# Side-chain swaps in a minibinder for a histidine phosphatase family protein

The target is a histidine phosphatase family protein from Propionibacteriaceae.

Target sequence: MILHLLRHGQSVWNVEERVQGQTHHVPLTGTGVRQAEEARDRLAGLPLAAILSSDQVRARQTADVVAAAHALQVRETVLLREQGLGSLEGKHYGELEEEAPPEGVHVSEVRWGGGESLSDVAARLRILVAGLRAEFADSDQVLLVSHGDTLRVLVAILDGGGHRDVDWVTYITWPNGHVETRALDAGEPGRAGRSEGTAEPAH

Starting binder: KEKTDGIKALEKKVREKFKDDPEAKEDLLEVIDMKVEADSLEEYREFYDKYQEVKDKYKDNPKVKKMFFLFWLNLYHLPDQ

This is the structural model for those sequences.
């Protein structure tokens, strides 16, 4: 099947530079709505079988704009939520304090703010991928509306890797309203487009 | 390129925390500047390589290691949430 991976449009907290994580209520800005409309227009001709979205308002609002062109209902899933950042959520970027990761713990496996690690995100995305393989045919196209860090980990999984294999150079940024496309094959698990090495983030 | 408030706050923290360690201060500020100035895939790779070099250079420095949490969040995660 073909997966289209859409990051939500600009949110109010993107503009305010506040940690969002799994905050539910933060809406799109006017710019965010326009970005969703641009994504809608780019996707309008595609034979989408389904639109799945994070239940967080910024993602759902983006998905609703796209769905208007496809005569589809948006299906919400918690599996597409952003990385949870726990007690950091709502803080302005400038309010963050330095802290060390636990000794001997890979940075992608740290639960910052008591939230999720990228390993936790990868675990729930593997459940999502298994569900997509069970439901959709190889000829289907599915839109996934989600968040920057979750989509980076998902691309690593779809390319045959895991949470340590995120390509932080290629995806150093994922613009609001940007769409990436990937095939989801019935091929062997662990067949990767990337090497097996650890791709550590710029820490 | 215009610096965000998050980047300005990060630079201010580096200048304050490393006022007595000019080598570490200069290395950390260079990493930030390379991220801010990067505008191509090649320049993003140069930034990533420089960040890994500085991380390795200071791997036994607890004060620098604490800063890498803020670098991780501000340079990679928070802009794209």
């Amino acid at each position: 099947m073909i997966l289209h991976l859409l990051r939500h449009g600009q949110s109010v907290w993107n503009v305010e530079e506040r940690v969002q994580g799994q905050t539910h209520h933060v809406p799109l800005t006017g710019t965010g709505v326009r970005q969703a409309e641009e994504a809608r227009d780019r996707l309008a001709g595609l034979p989408l079988a389904a639109i799945l979205s994070s239940d967080q308002v910024r993602a759902r609002q983006t998905a609703d704009v796209v769905a208007a062109a496809h005569a589809l209902q948006v299906r919400e899933t918690v599996l597409l939520r952003e990385q949870g950042l726990g007690s950091l959520e709502g803080k302005h970027y400038g309010e963050l304090e330095e802290e060390a990761p636990p000794e001997g713990v890979h940075v992608s496996e740290v639960r910052w703010g008591g939230g999720e690690s990228l390993s936790d995100v990868a675990a729930r995305l593997r459940i999502l991928v298994a569900g997509l393989r069970a439901e959709f045919a190889d000829s289907d196209q599915v839109l996934l509306v989600s968040h920057g860090d979750t989509l980076r980990v998902l691309v690593a999984i779809l390319d045959g890797g895991g949470h340590r294999d995120v390509d932080w150079v290629t995806y150093i940024t994922w613009p609001n309203g940007h769409v990436e496309t990937r095939a989801l094959d019935a091929g062997e698990p662990g067949r990767a487009g990337r090497s097996e090495g650890t791709a550590e983030p710029a820490h | 390129k215009e610096k965000t408030d998050g980047i300005k706050a990060l630079e201010k923290k580096v200048r304050e925390k490393f006022k007595d360690d000019p080598e570490a201060k200069e290395d950390l500020l260079e990493v930030i500047d390379m991220k801010v100035e990067a505008d191509s895939l090649e320049e993003y790779r140069e930034f990533y390589d420089k960040y890994q070099e500085v991380k390795d250079k200071y791997k036994d420095n607890p004060k620098v290691k604490k800063m890498f949490f803020l670098f991780w969040l501000n340079l990679y995660h928070l802009p794209d949430q």

All structures and binding outcomes here come from computation, not measurement.

## L to F at position 73, L to K at position 78

What happens when two helix 4 leucines change?

Prediction: Computed affinity is about level, so the start remains the working design. Binder F73 gains packing against target L85, L88, L96 and W112, while K78 loses contact with target V19 and a backbone hydrogen bond to Y93. The effects may cancel.

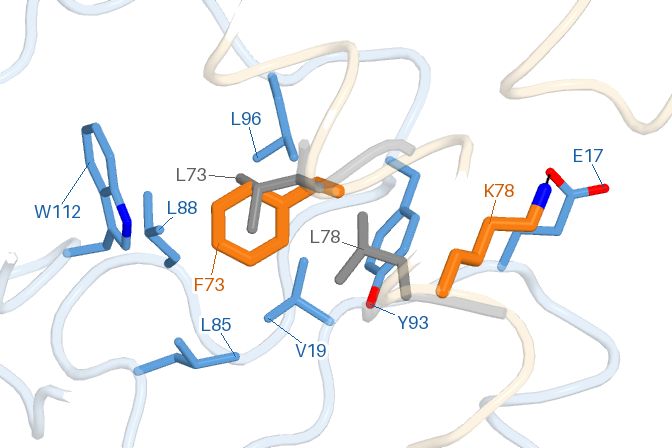
L to F at position 73 and L to K at position 78 (old gray, new orange), with target Y93 and W112 (blue). Only one of the repeated predictions is pictured each time, with dashes for its possible hydrogen bonds; the text counts only contacts that most of the models share.

## W to F at position 72, Q to I at position 81

How do a smaller helix 4 ring and a nonpolar final residue fare?

Prediction: Modelled affinity decreases sharply. The binder shifts, position 72 leaves target V107 and W168, and position 81 loses its hydrogen bonds to target R7, H8, N14, Q20 and G21. Either swap could be responsible.

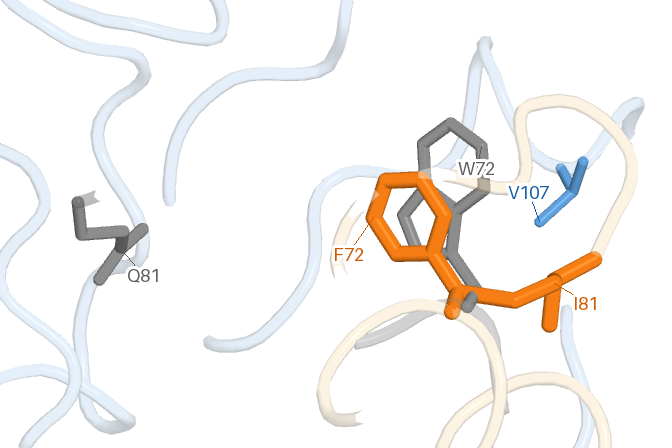
W to F at position 72 and Q to I at position 81, with target V107 and the old binder overlaid on the new pose.

## D to N at position 80

What if the end of helix 4 loses a negative charge?

Prediction: Computed affinity increases, and this becomes the working design. Binder N80 keeps backbone hydrogen bonds to target R7 and G148 but trades salt bridges with R7 and R152 for a hydrogen bond to R152. That trade does not readily explain the gain.

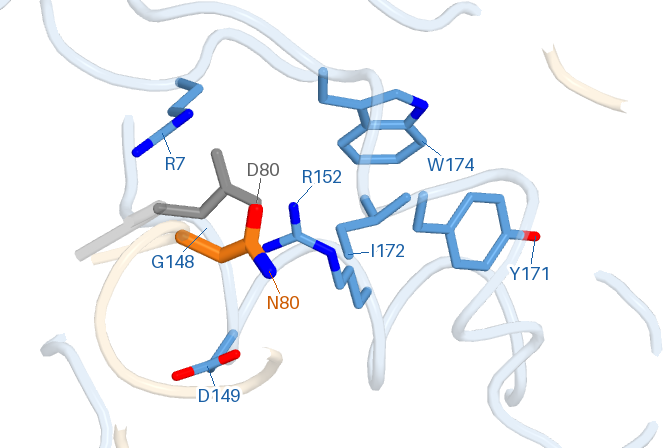
D to N at position 80, near target R7, G148 and R152.

## Q to F at position 81

Does an aromatic ring suit the binder's tail?

Prediction: Expected affinity is lower. The binder shifts, and position 81 loses its hydrogen bonds to target R7, N14, Q20 and G21. A bulky, nonpolar ring probably fits this polar site poorly.

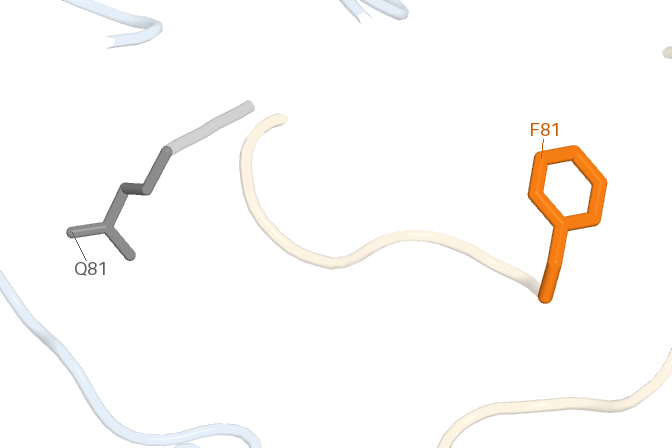
Q to F at position 81, with the old binder overlaid on the new pose.

## N to P at position 80

What does proline do at the end of helix 4?

Prediction: This variant comes out far behind in the prediction. Position 80 loses its hydrogen bonds to target R7, G148 and R152. Proline's rigid ring and missing backbone NH likely prevent that arrangement.

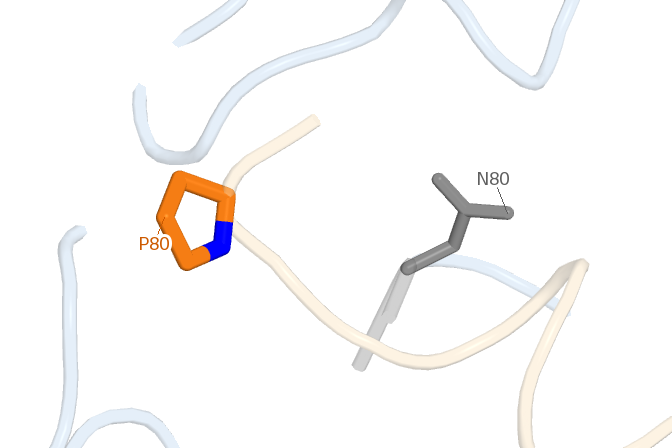
N to P at position 80, with the old binder overlaid on the new pose.

## L to V at position 78

How does a shorter hydrophobic residue fare in helix 4?

Prediction: Modelled affinity decreases. Binder V78 still touches target V19 and Y93, but its backbone no longer hydrogen-bonds to Y93. Valine branches close to the backbone and may disturb the local geometry.

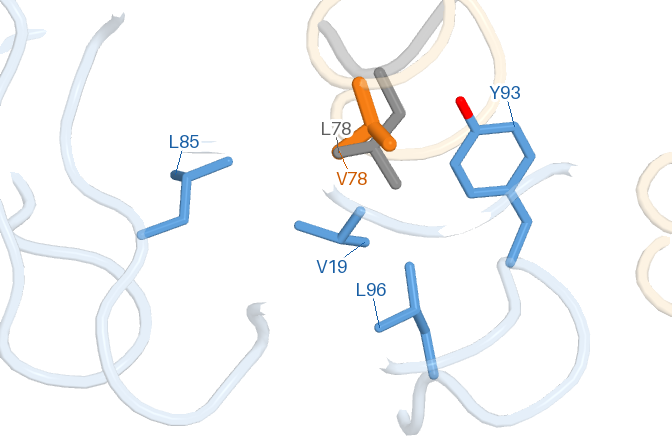
L to V at position 78, beside target V19 and Y93.

## K to M at positions 65 and 66

What if neighboring helix 4 lysines become neutral?

Prediction: Computed affinity is lower. Binder M65 only grazes target P101, while M66 still lies against target E98, E99 and A100. Positive charge probably suits this acidic loop, though neither swap is tested alone.

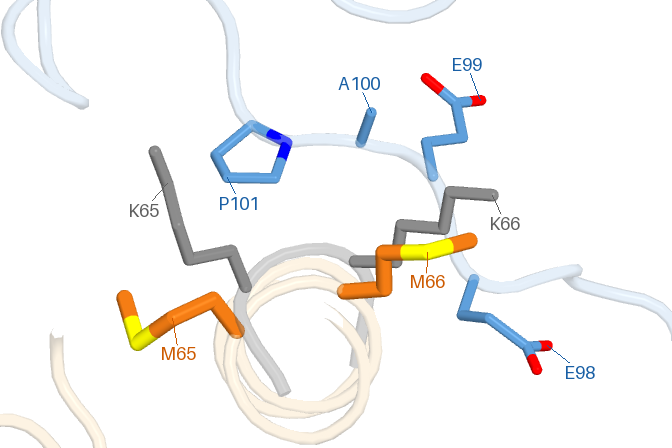
K to M at positions 65 and 66, along target E98 to P101.

## L to S at position 75

Can a small polar residue replace this helix 4 leucine?

Prediction: Expected affinity decreases. Both residues merely brush target I172, so direct contacts explain little. Contacts change elsewhere, suggesting that leucine may support the binder's own shape.

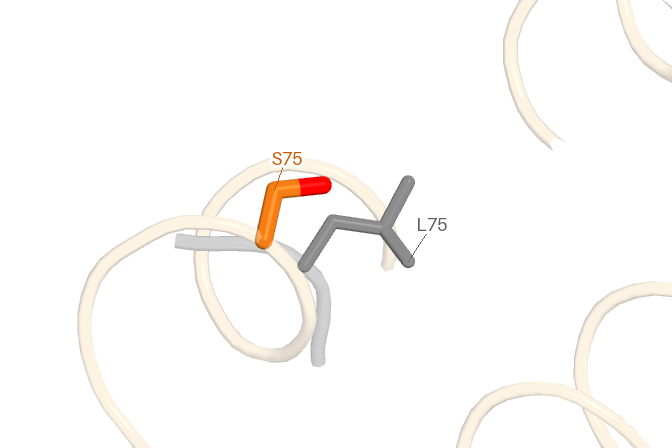
L to S at position 75 of the binder.

## K to Y at position 13

What follows when tyrosine replaces a helix 1 lysine?

Prediction: Modelled affinity is far lower. Binder K13 forms a salt bridge with target E97, which neutral tyrosine cannot make. That is a plausible cause, but the variant cannot be placed reliably on the target.

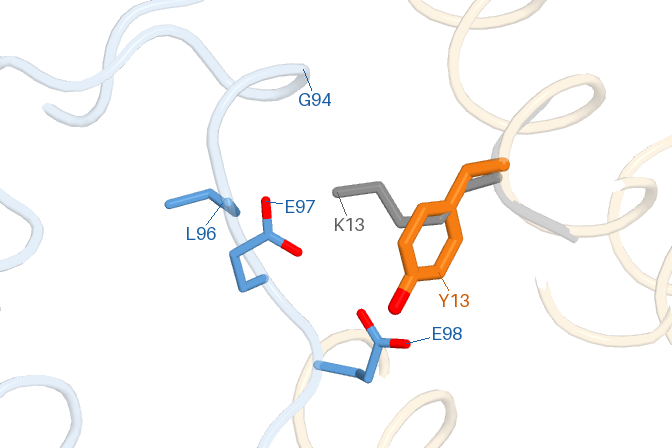
K to Y at position 13, overlaid on the earlier pose near target E97 and E98.

## D to H at position 5, F to S at position 69

How do these swaps in helices 1 and 4 combine?

Prediction: The pair comes out ahead in the prediction, and both join the working design. The binder's H5 backbone hydrogen-bonds to target E17. Binder S69 gives up the ring's contacts with target P101, P102 and V110, keeps W112, and hydrogen-bonds to the E99 backbone. Either new bond could help, as could reduced repulsion from E17.

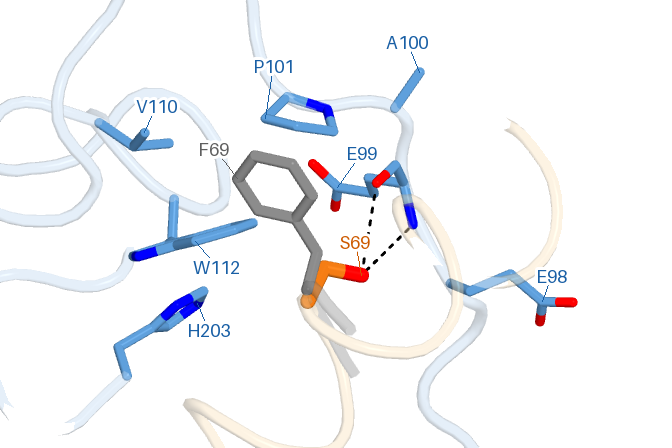
F to S at position 69, near target E99, P101 and W112.

## R to V at position 45, F to M at position 47

What comes of two smaller side chains in helix 3?

Prediction: Computed affinity decreases greatly. Binder V45 still meets target V169, but M47 scarcely reaches target I172. Binder N80 also loses hydrogen bonds to the target backbone at I172 and W174, so the disturbance may spread beyond helix 3.

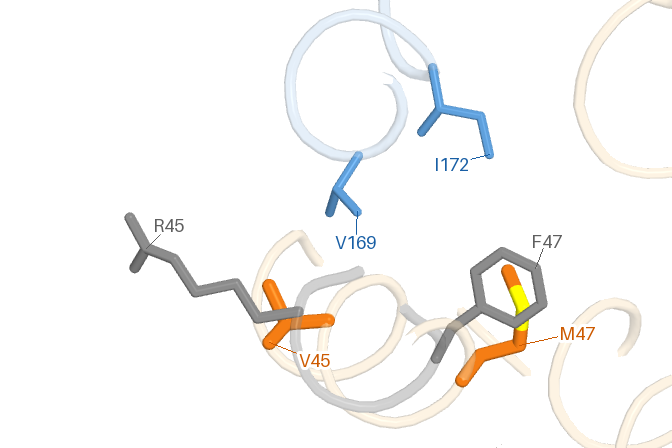
R to V at position 45 and F to M at position 47, with target V169 and I172.

## Q to N at position 81

Does shortening the tail's amide side chain matter?

Prediction: Expected affinity is lower. Binder N81 retains hydrogen bonds to target R7, N14, Q20 and G21 but loses the E82 contact and the hydrogen bond to D149. Glutamine's extra carbon probably supplies useful reach.

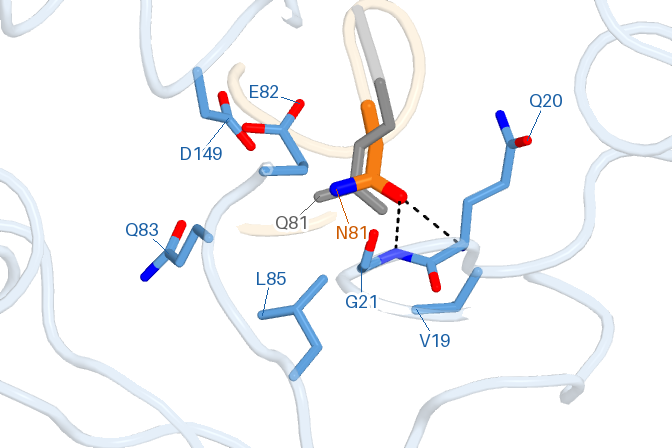
Q to N at position 81, among target Q20, E82 and D149.

## R to F at position 45, L to M at position 70

What about a ring in helix 3 and methionine in helix 4?

Prediction: This pair lands far behind in the prediction. Binder F45 maintains contact with target V169, and M70 with target L96, E97 and E98, but binder K13 loses its salt bridge to E97. Both variants lacking binder R45 do poorly, hinting that arginine matters, although neither isolates it.

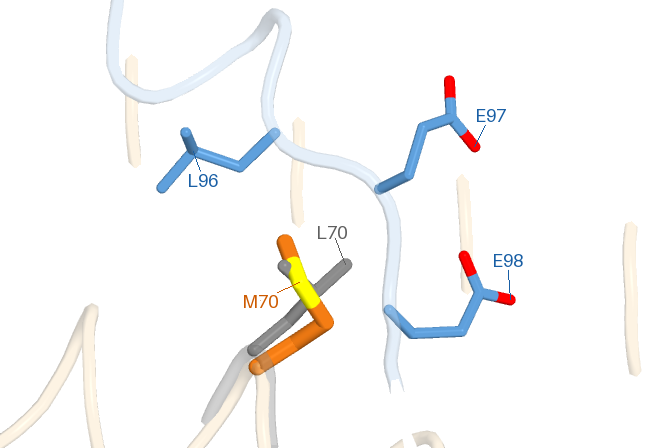
L to M at position 70, against target L96, E97 and E98.

## H to I at position 77

How does a hydrocarbon compare with a polar ring in helix 4?

Prediction: Modelled affinity is higher, and the working design takes the swap. Binder H77 hydrogen-bonds to target Q83 and D149 and touches L118, whereas I77 rests against target D149 and W168. Hydrophobic contact with the tryptophan may outweigh the lost bonds.

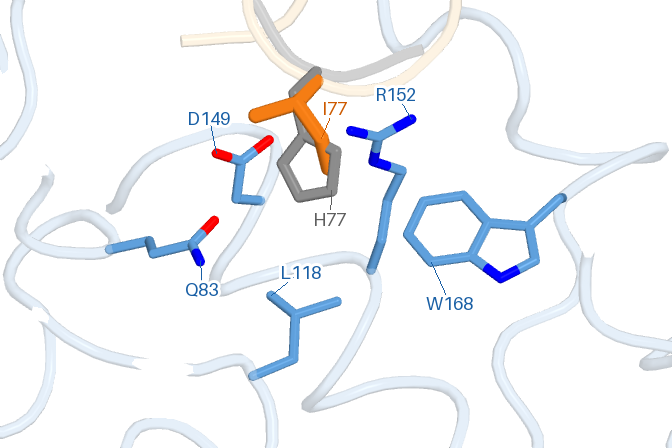
H to I at position 77, near target Q83, D149 and W168.

## N to G at position 80

What if this helix 4 side chain disappears?

Prediction: Computed affinity is essentially unchanged, and the working design keeps N80. Binder G80 loses contacts with target R152 and I172 to W174, but retains backbone hydrogen bonds to R7 and G148 and adds one to D149. Backbone bonding seems able to compensate.

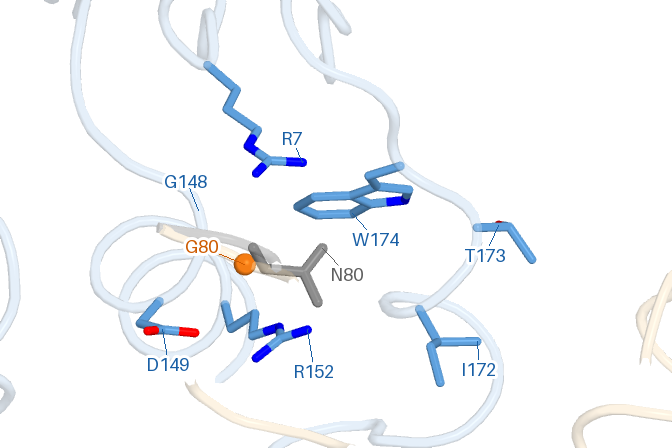
N to G at position 80, near target R7, G148 and D149.

## K to F at position 55

Does trading a helix 3 charge for a ring matter?

Prediction: Expected affinity holds about steady, and the swap is not kept. Neither residue makes lasting contact with the target, which probably explains the tie.

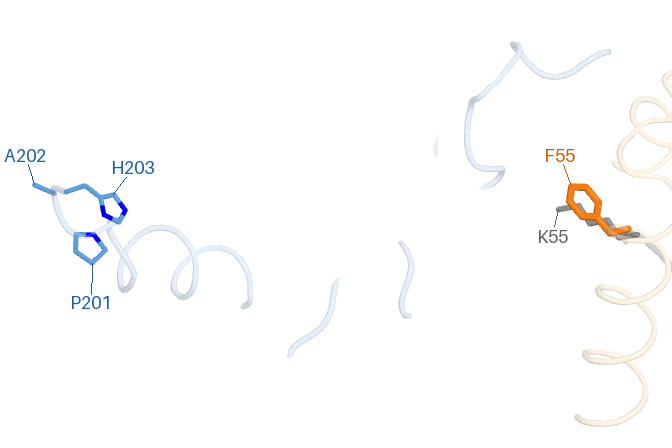
K to F at position 55, with target P201, A202 and H203.

## P to G at position 79, Q to V at position 81

What if the binder's end becomes more flexible and less polar?

Prediction: Modelled affinity decreases steeply. Position 79 loses its backbone hydrogen bond to target R7, and position 81 loses its whole network. Binder Y76, L78 and N80 also lose backbone bonds to the target. Added flexibility, the missing amide or both may unseat this segment.

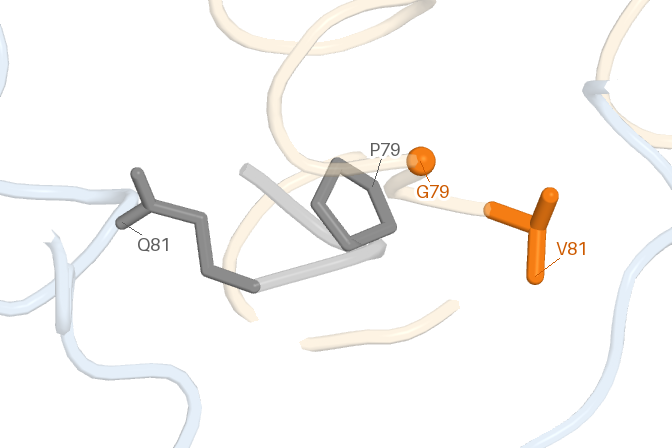
P to G at position 79 and Q to V at position 81, with the old binder overlaid on the new pose.

## Q to S at position 52

How does a shorter polar residue fare in helix 3?

Prediction: The variant is roughly level in the prediction, so binder Q52 stays. Neither side chain consistently engages the target.

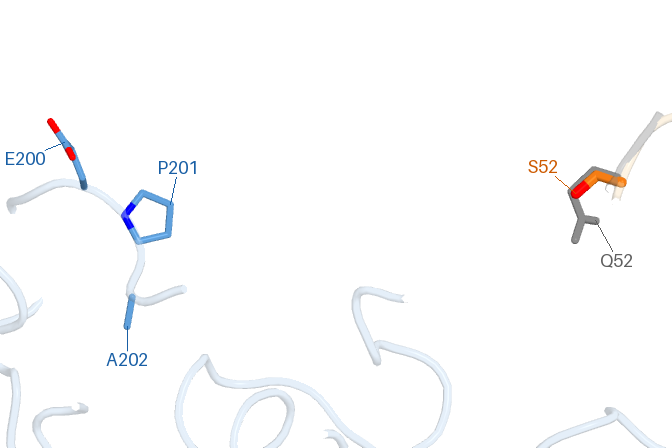
Q to S at position 52, with target E200, P201 and A202.

## The final design and what the target favors

The best design overall carries D to H at position 5, F to S at position 69, H to I at position 77 and D to N at position 80. Its predicted affinity is far higher than the start's, and its interface is modelled with confidence.

Final sequence: KEKTHGIKALEKKVREKFKDDPEAKEDLLEVIDMKVEADSLEEYREFYDKYQEVKDKYKDNPKVKKMFSLFWLNLYILPNQ

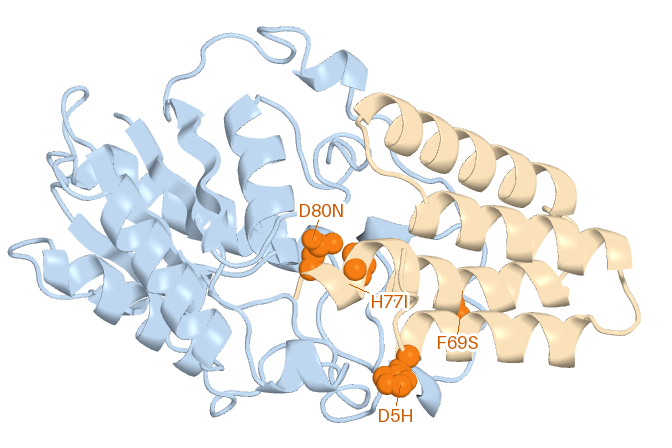
The final complex, with the target pale blue, the binder pale orange and changed side chains as orange spheres.

The predictions favor a binder whose positions 79 to 81 offer backbone hydrogen bonds around target R7, with asparagine or glycine at 80 and glutamine's long amide at 81. In helix 4, they favor leucine at 75, isoleucine at 77 against target W168, and leucine at 78 against target V19 and Y93. Lysine at 13 suits the target's acidic loop.

Paired swaps give less certain support to binder H5, R45, F47, K65, K66, S69, L70, W72 and P79. The predictions argue against proline or aspartate at 80, a shorter or nonpolar residue at 81, and removing positive charge opposite target E97 to E99.